# An antibody Fv against TsaE, edit by edit

The starting design is an antibody Fv whose heavy chain (HC) and light chain (LC) sit across a strand and neighboring loops and helices of TsaE, a bacterial tRNA threonylcarbamoyladenosine biosynthesis protein.

Target: MPDKRELNKIITNSPEETVGVGKKIASRLKSGDIIYLYGELGSGKTVLVKGICQGLGVKEDVTSSSFVIATEYKGKILVSHIDLYRLDKGDIAELPIDEYILQDGITLIEWADRINNRYKEGLCIKINIIGTNKREFIFENFRD

Starting design: VH: QVQLQESGPGLVKPSETLSLTCTVSGFSMAAYGWHWVRQAPGKGLEWLGVINHEGDTLYNTPFTSRLTISVDTSKNQFSLKLSSVTAADTAVYYCARQSSKALDHWGQGTLVTVSS VL: EIVLTQSPDFQSVTPKEKVTITCRASQSTGAGVHWYQQKPDQSPKLLIKHSDILLSGIPSRFSGSGSGTDFTLTINSLEAEDAATYYCQQNYNNRITFGQGTKLEIK

A model of the two together, with the target as the first chain:
């Protein structure tokens, strides 16, 4: 039986279901994995990050930071949460973002369209708003 | 390399406004929180507040009525103003950079003495 | 406000001995504490983040542990240059507090 089946598409009907998707993703992650998140404002990227972090055993509340782009959390493995929302591409070119990419942990990048492809391949998740509480999650390169 | 340097008058009269500027070199201000911390002679570290590159601030509660932190990203600077100072405000003032939840780079510190 | 209480306030220590400094939080800090070393007339220097992650360039004789409200900084085999004041720090909801400090001196 192939254990390489990719997650192709998942639809959720509430933030709670999106947290659940995050927990499922967490069970498939390995040290060194990078997850790239794409989606418009309000699509649920941070809710998905919360679910992933919960699935990795993070006990701390996971929220967007007002003051830093990258926050590290401790679960069963270290998690780096990078949120590029507040930065333009000129700002990003001057940042040591590679310092926040974990070799012995999980790296989660929100607003990943704002970085060029300077980093290793990773799981890509696009989140589409398809209704008031409905979200569509499209997965690519899950096994990279 | 990130470097932070405090500048401003070292002597301020009581009831006047203490004003300091931190100049940041080596990186854009956009990814980090920018903090002021002070240390009275022989005492511990006291957090004053934080600002981001967009001008959002959060102040330590005892200083809310007297403290203003501002940022000028075109100059890579952020500033502190503390009004109505007394001798209790005599301290070494540090600027510092927040990465994640900790302060990973600190300025050299500048002593400000409040004396008539 | 989360109050951090360090113990001891002061300790005179013989070189090569193990030193333990504690930091107790008045309530859970969420992400643990961060430890700083401050030598006389110098700025604080970050040693350990998130309770137990040693920063690059910091000697391996330094380590940290703890969770919840109780945290420890350990210096294995103290060296003369470790004479300094040590602070713990937390950052819950973007509000920073520091412990009162622990001063280490060499006997």
């Amino acid at each position: 039986m192939p254990d390489k089946r990719e997650l192709n598409k998942i639809i959720t009907n509430s933030p709670e279901e999106t947290v659940g998707v995050g927990k499922k993703i967490a069970s498939r992650l390995k040290s060194g994995d990078i997850i790239y998140l794409y989606g418009e404002l309000g699509s649920g990227k941070t809710v998905l990050v919360k679910g992933i972090c919960q699935g990795l055993g993070v006990k701390e509340d996971v929220t967007s930071s007002s003051f830093v782009i990258a926050t590290e959390y401790k679960g069963k493995i270290l998690v780096s949460h990078i949120d590029l929302y507040r930065l333009d591409k000129g700002d990003i070119a001057e940042l040591p973002i590679d310092e926040y990419i974990l070799q012995d942990g999980i790296t989660l990048i929100e607003w990943a369209d704002r970085i060029n492809n300077r980093y290793k391949e990773g799981l890509c998740i696009k989140i589409n708003i398809i209704g008031t509480n409905k979200r569509e999650f499209i997965f690519e390169n899950f096994r990279d | 390399q990130v470097q932070l340097q405090e500048s401003g008058p070292g002597l301020v009269k009581p009831s006047e406004t203490l004003s300091l500027t931190c100049t940041v070199s080596g990186f854009s201000m956009a990814a980090y929180g920018w903090h002021w911390v002070r240390q009275a002679p022989g005492k511990g570290l006291e957090w004053l507040g934080v600002i981001n590159h967009e001008g959002d601030t959060l102040y330590n509660t005892p200083f809310t009525s007297r403290l203003t932190i501002s940022v000028d990203t075109s100059k890579n600077q952020f500033s502190l103003k503390l009004s109505s100072v007394t001798a209790a405000d005599t301290a070494v003032y540090y600027c510092a950079r927040q990465s994640s939840k900790a302060l990973d780079h600190w300025g050299q510190g500048t002593l400000v003495t409040v004396s008539s | 406000e989360i109050v951090l209480t360090q113990s001891p306030d002061f300790q005179s220590v013989t070189p090569k001995e193990k030193v333990t400094i504690t930091c107790r939080a008045s309530q859970s800090t969420g992400a643990g504490v961060h430890w700083y070393q401050q030598k006389p007339d110098q700025s604080p220097k970050l040693l350990i983040k998130h309770s137990d992650i040693l920063l690059s360039g910091i000697p391996s004789r330094f380590s940290g542990s703890g969770s919840g409200t109780d945290f420890t900084l350990t210096i294995n085999s103290l060296e003369a240059e470790d004479a300094a004041t040590y602070y713990c720090q937390q950052n819950y909801n973007n509000r920073i507090t520091f412990g009162q400090g622990t001063k280490l001196e060499i006997k």

Numbering is sequential along each chain, and residues without HC or LC belong to the target. Backbone hydrogen bonds join HC G33, HC A31 and HC S100 to F67, I69 and A70, while both chains surround F67. HC K101, LC K49 and LC D52 form salt bridges with E60, E72 and K74.

All structures are predicted, and the outcomes are computed from their interfaces rather than measured. Each design is ranked against the best so far, called the reference.

## LC G30D

Problem: LC G30, in CDR-L1, only grazes E60. What does aspartate do here?

Solution: Predicted affinity increases, and the edit joins the reference. LC D30 rests against K59 and E60, probably supplying contact that glycine cannot.

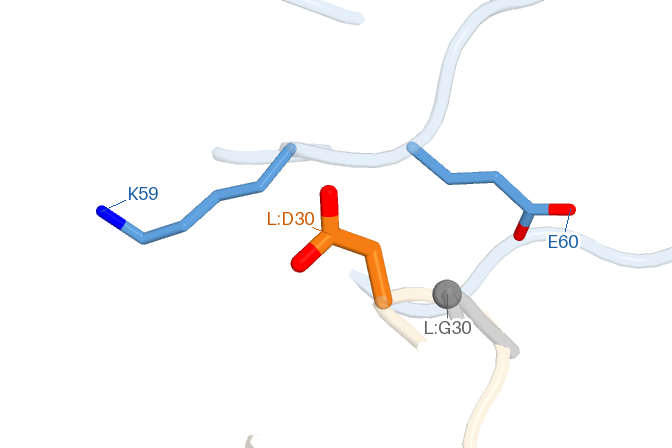
LC G30D beside K59 and E60, with the old residue gray, the new orange and the target's blue. The close-ups each come from a single predicted structure, whose polar contacts are dashed; the description keeps to bonds found in a majority of the models.

## HC Q98I

Problem: HC Q98, in CDR-H3, lies against V68. Does isoleucine suit this hydrophobic neighbor?

Solution: The edit is predicted to diminish binding and is dropped. Isoleucine hardly reaches V68, although HC A31 gains a backbone hydrogen bond to target Y100. The shorter, branched side chain probably fits less well.

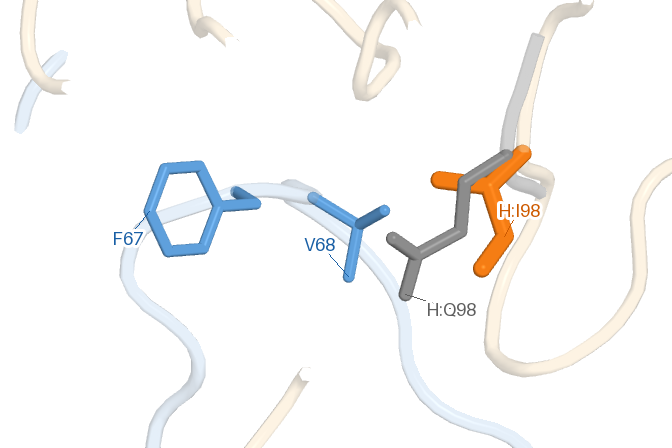
HC Q98I with F67 and V68.

## HC A30S

Problem: HC A30, in CDR-H1, contacts D91. Does adding a hydroxyl matter?

Solution: Predicted affinity is about the same, so the reference stands. Serine meets D91 much as alanine does.

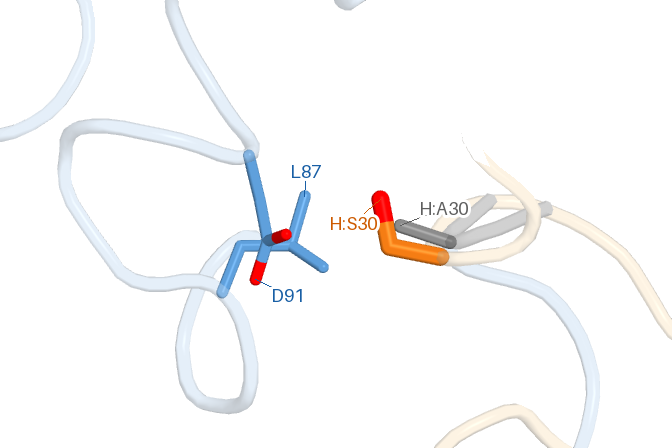
HC A30S near L87 and D91.

## HC I51V

Problem: HC I51, in CDR-H2, brushes F67. What follows from shortening it to valine?

Solution: The edit is predicted to be harmless, but is not kept. Valine's contact with F67 is just as marginal.

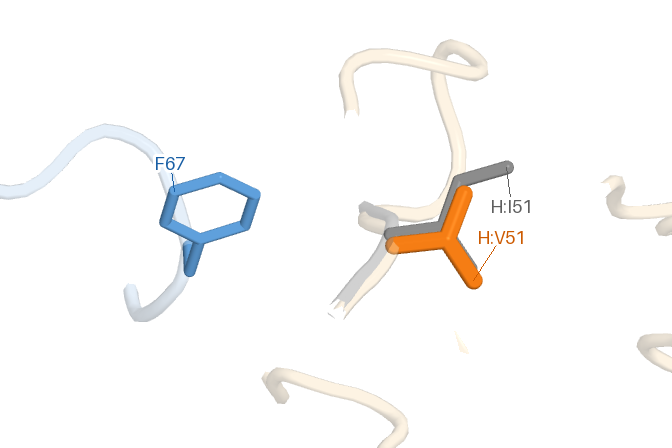
HC I51V beside F67.

## HC F27N

Problem: HC F27, in CDR-H1, leans on P96. How does a small, polar asparagine compare?

Solution: The design comes out level in the prediction, and phenylalanine stays. Asparagine has no lasting target contact, which suggests that touching P96 contributes little.

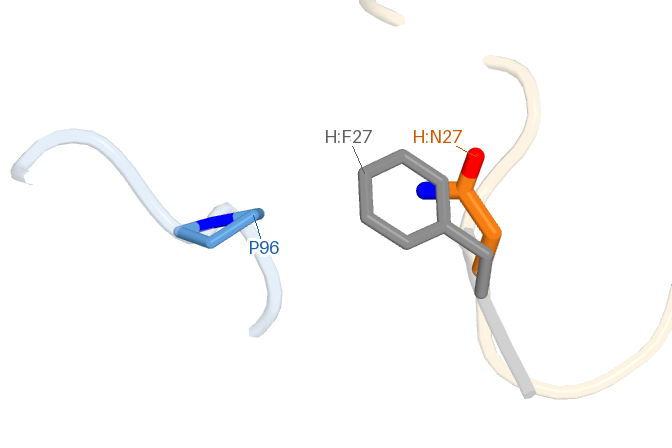
HC F27N near P96.

## HC S100Y

Problem: HC S100, in CDR-H3, touches E72 and hydrogen-bonds to its backbone. What happens with tyrosine?

Solution: Predicted affinity decreases, so serine remains. The ring contacts target A70, T71, E72, S80 and Y100, hydrogen-bonding to S80 and the target Y100 backbone. HC A31 also gains a hydrogen bond to target Y100, and HC R97 a salt bridge with E99.

However, the bond to the E72 backbone disappears, HC Y32 loses its hold on target Y100, and HC D104 approaches the like-charged E99. The bulky ring seems to rearrange the interface at a cost that outweighs its new contacts.

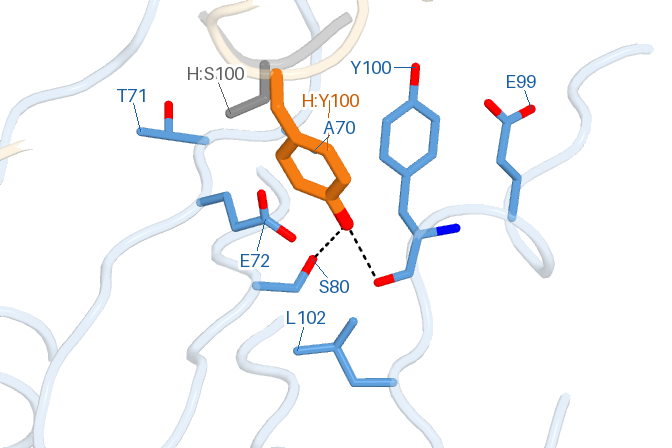
HC S100Y among target A70, T71, E72, S80, E99 and Y100.

## LC N94G

Problem: LC N94, in CDR-L3, sits against F67. What if its side chain is removed?

Solution: Predicted binding hardly moves, and the reference is unchanged. Glycine gives up the contact, so the HC residues around F67 may suffice.

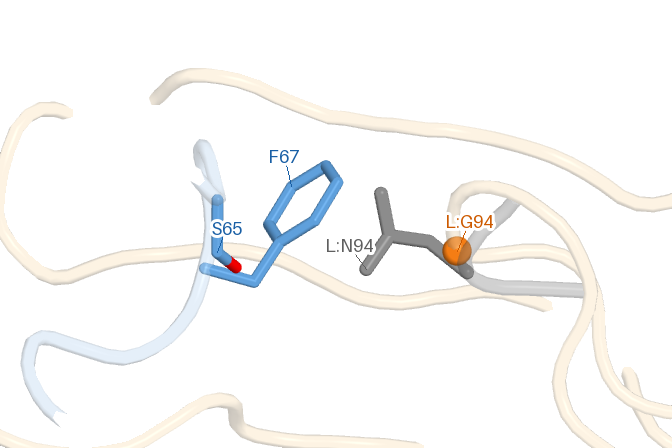
LC N94G with S65 and F67.

## HC H53N

Problem: HC H53, in CDR-H2, skims R86, L87 and D91. How does asparagine fare?

Solution: The edit is predicted to be neutral and is set aside. Asparagine hydrogen-bonds to R86, HC S28 to D91, and the HC S100 backbone to A70. Meanwhile, HC E54 and HC D56 lose their salt bridges with R86, so gains and losses may cancel.

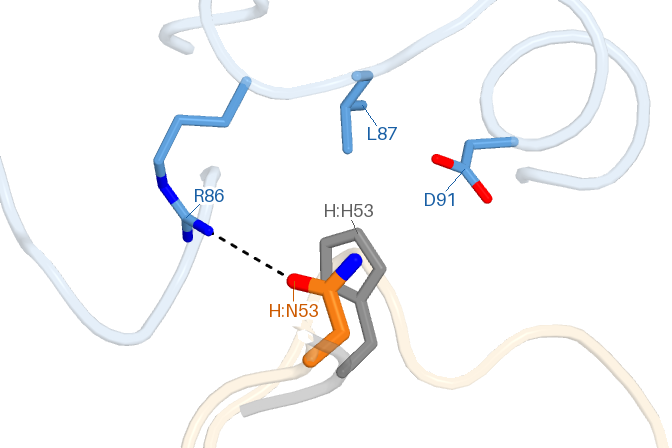
HC H53N near R86, L87 and D91.

## HC A102Y

Problem: HC A102, in CDR-H3, has no consistent target contact. What does a much larger tyrosine do?

Solution: This design comes out ahead in the prediction and becomes the reference. Tyrosine presses against E72 and hydrogen-bonds to it, while HC S100 gains a backbone bond with A70 and contact with T71. The ring likely spans a gap and steadies the loop along the strand.

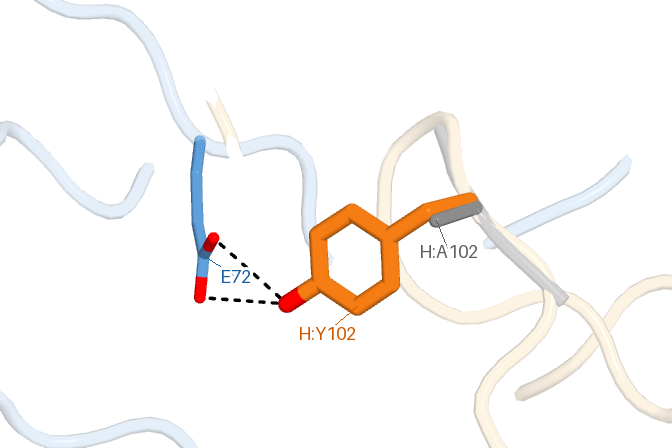
HC A102Y beside E72.

## HC I51F

Problem: HC I51 lies at the fringe of F67. Does an aromatic ring change things?

Solution: Predicted affinity holds steady, and isoleucine stays. The ring still only grazes F67. HC Y32 gains a hydrogen bond to E99 and HC E54 contact with R86, perhaps offset by the lost bond between HC S100 and A70.

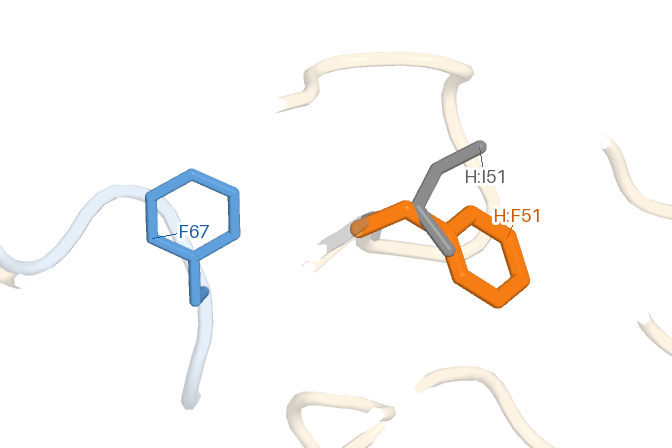
HC I51F near F67.

## HC L58V

Problem: HC L58, in CDR-H2, rests on F67. How does the smaller valine compare?

Solution: The prediction is roughly a tie, leaving the reference in place. Valine still reaches F67, and the loss of the HC S100 backbone bond to A70 has no evident cost.

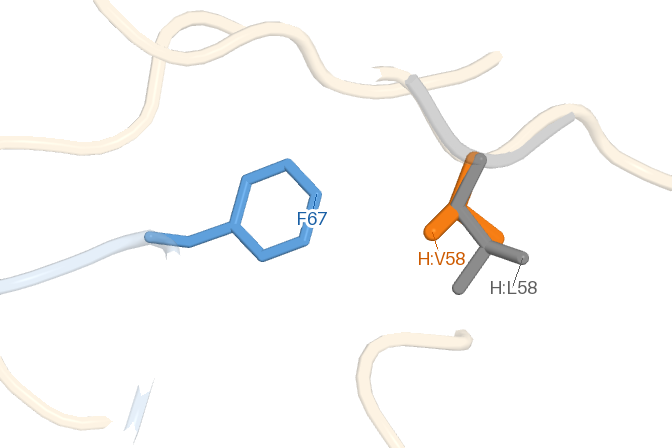
HC L58V beside F67.

## HC L58I

Problem: What if HC L58, against F67, becomes its isomer isoleucine?

Solution: This edit is predicted to be harmless, and is not carried forward. Contact with F67 persists, suggesting that several aliphatic shapes serve here.

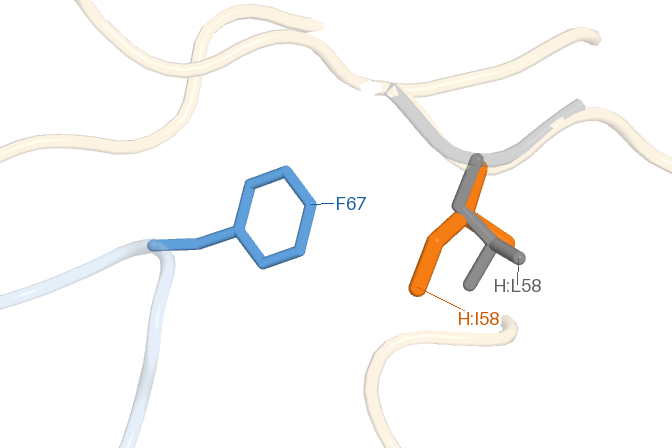
HC L58I with F67.

## HC S28L

Problem: HC S28, in CDR-H1, touches E94. Does leucine belong beside this acidic residue?

Solution: The edit is predicted to boost binding and enters the reference. Leucine lies across D91, E94 and L95. It probably gains nonpolar contact with L95 and the carbon stems of the two acids.

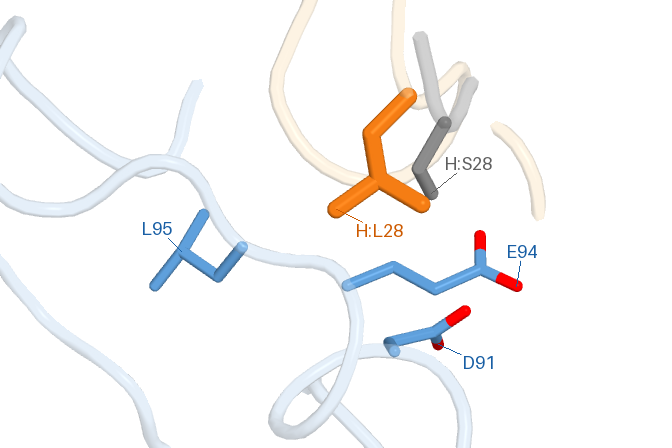
HC S28L with D91, E94 and L95.

## HC G33S

Problem: HC G33, in CDR-H1, pairs its backbone with that of F67. What does serine do?

Solution: Predicted affinity is essentially unchanged, and glycine is retained. Serine keeps the bond, and both it and HC L58 gain contact with F67. HC L28 slips off E94, possibly balancing this.

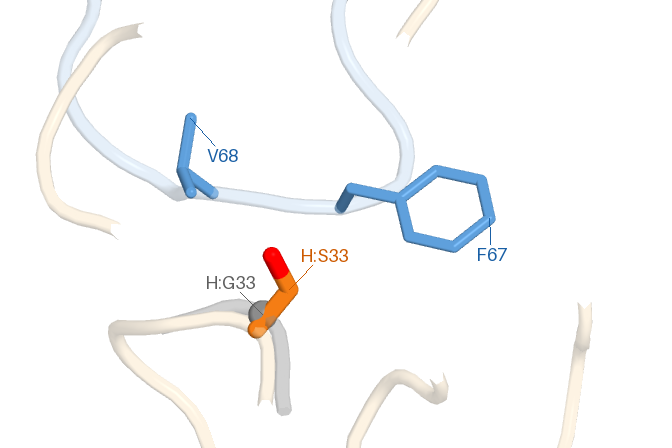
HC G33S beside F67 and V68.

## LC D30R

Problem: LC D30 contacts K59 and E60. What comes of reversing its charge?

Solution: The design finishes even in the prediction, so aspartate stays. Arginine keeps both contacts and adds a salt bridge with D61. Having a side chain here appears to matter more than its charge.

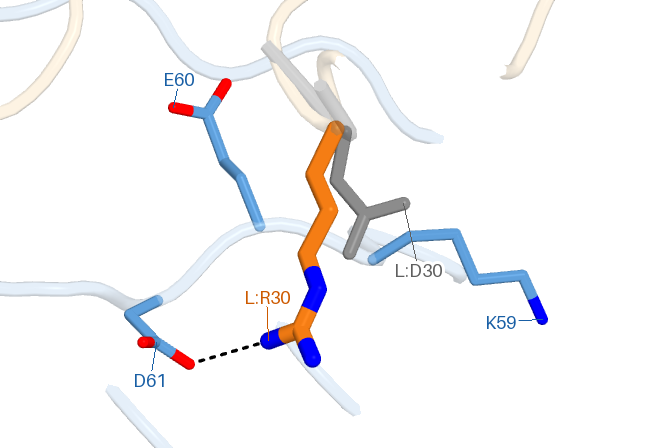
LC D30R near K59, E60 and D61.

## HC T57F

Problem: HC T57, in CDR-H2, makes glancing contact with F67. Does phenylalanine alter the picture?

Solution: Predicted binding is similar, and the reference stands. The ring scarcely meets F67, so its bulk seems to go unused.

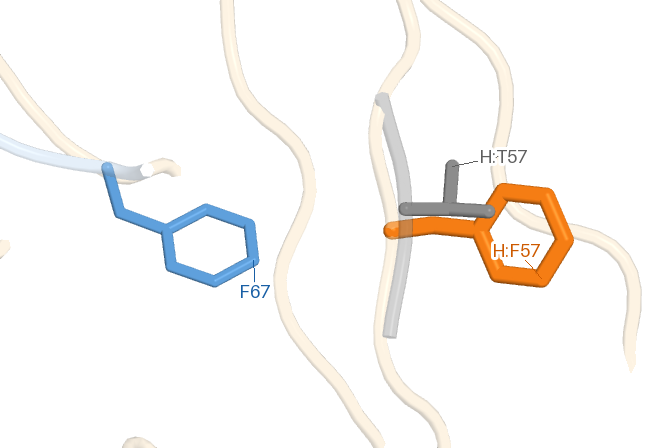
HC T57F beside F67.

## The final design

The best design combines LC G30D with HC S28L/A102Y, and comes out far ahead of the start in the prediction.

Final design: VH: QVQLQESGPGLVKPSETLSLTCTVSGFLMAAYGWHWVRQAPGKGLEWLGVINHEGDTLYNTPFTSRLTISVDTSKNQFSLKLSSVTAADTAVYYCARQSSKYLDHWGQGTLVTVSS VL: EIVLTQSPDFQSVTPKEKVTITCRASQSTDAGVHWYQQKPDQSPKLLIKHSDILLSGIPSRFSGSGSGTDFTLTINSLEAEDAATYYCQQNYNNRITFGQGTKLEIK

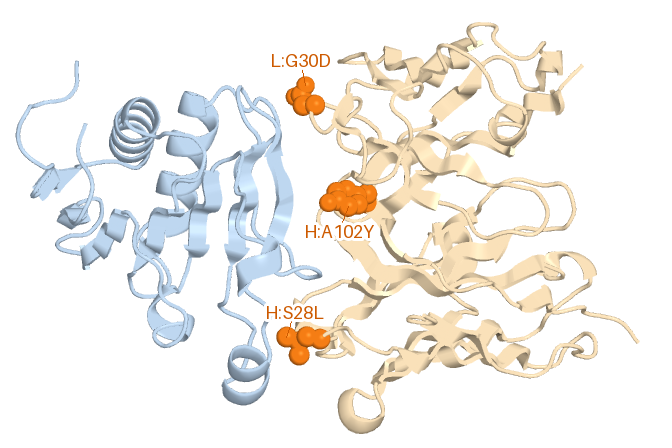
The final complex, with the target pale blue, the binder pale orange and side chains that differ from the start as orange spheres.

## What this target wants

The predictions favor a binder that follows the target from F67 to E72, with hydrogen bonds to its backbone from HC A31, HC G33 and HC S100, and with HC Y32 holding target Y100. Complementary charges flank this core: HC K101 meets E60, LC K49 meets E72, LC D52 meets K74, and HC E54 and HC D56 meet R86.

They also favor added reach where contact is sparse: leucine at HC 28 by L95, tyrosine at HC 102 to bond with E72, and a side chain of either charge at LC 30. The edits tried around F67 make little predicted difference.

The changes to avoid lie in CDR-H3, where the predictions prefer glutamine to branched isoleucine at HC 98, and small serine to bulky tyrosine at HC 100. Extra contact appears most useful when it leaves existing interactions intact.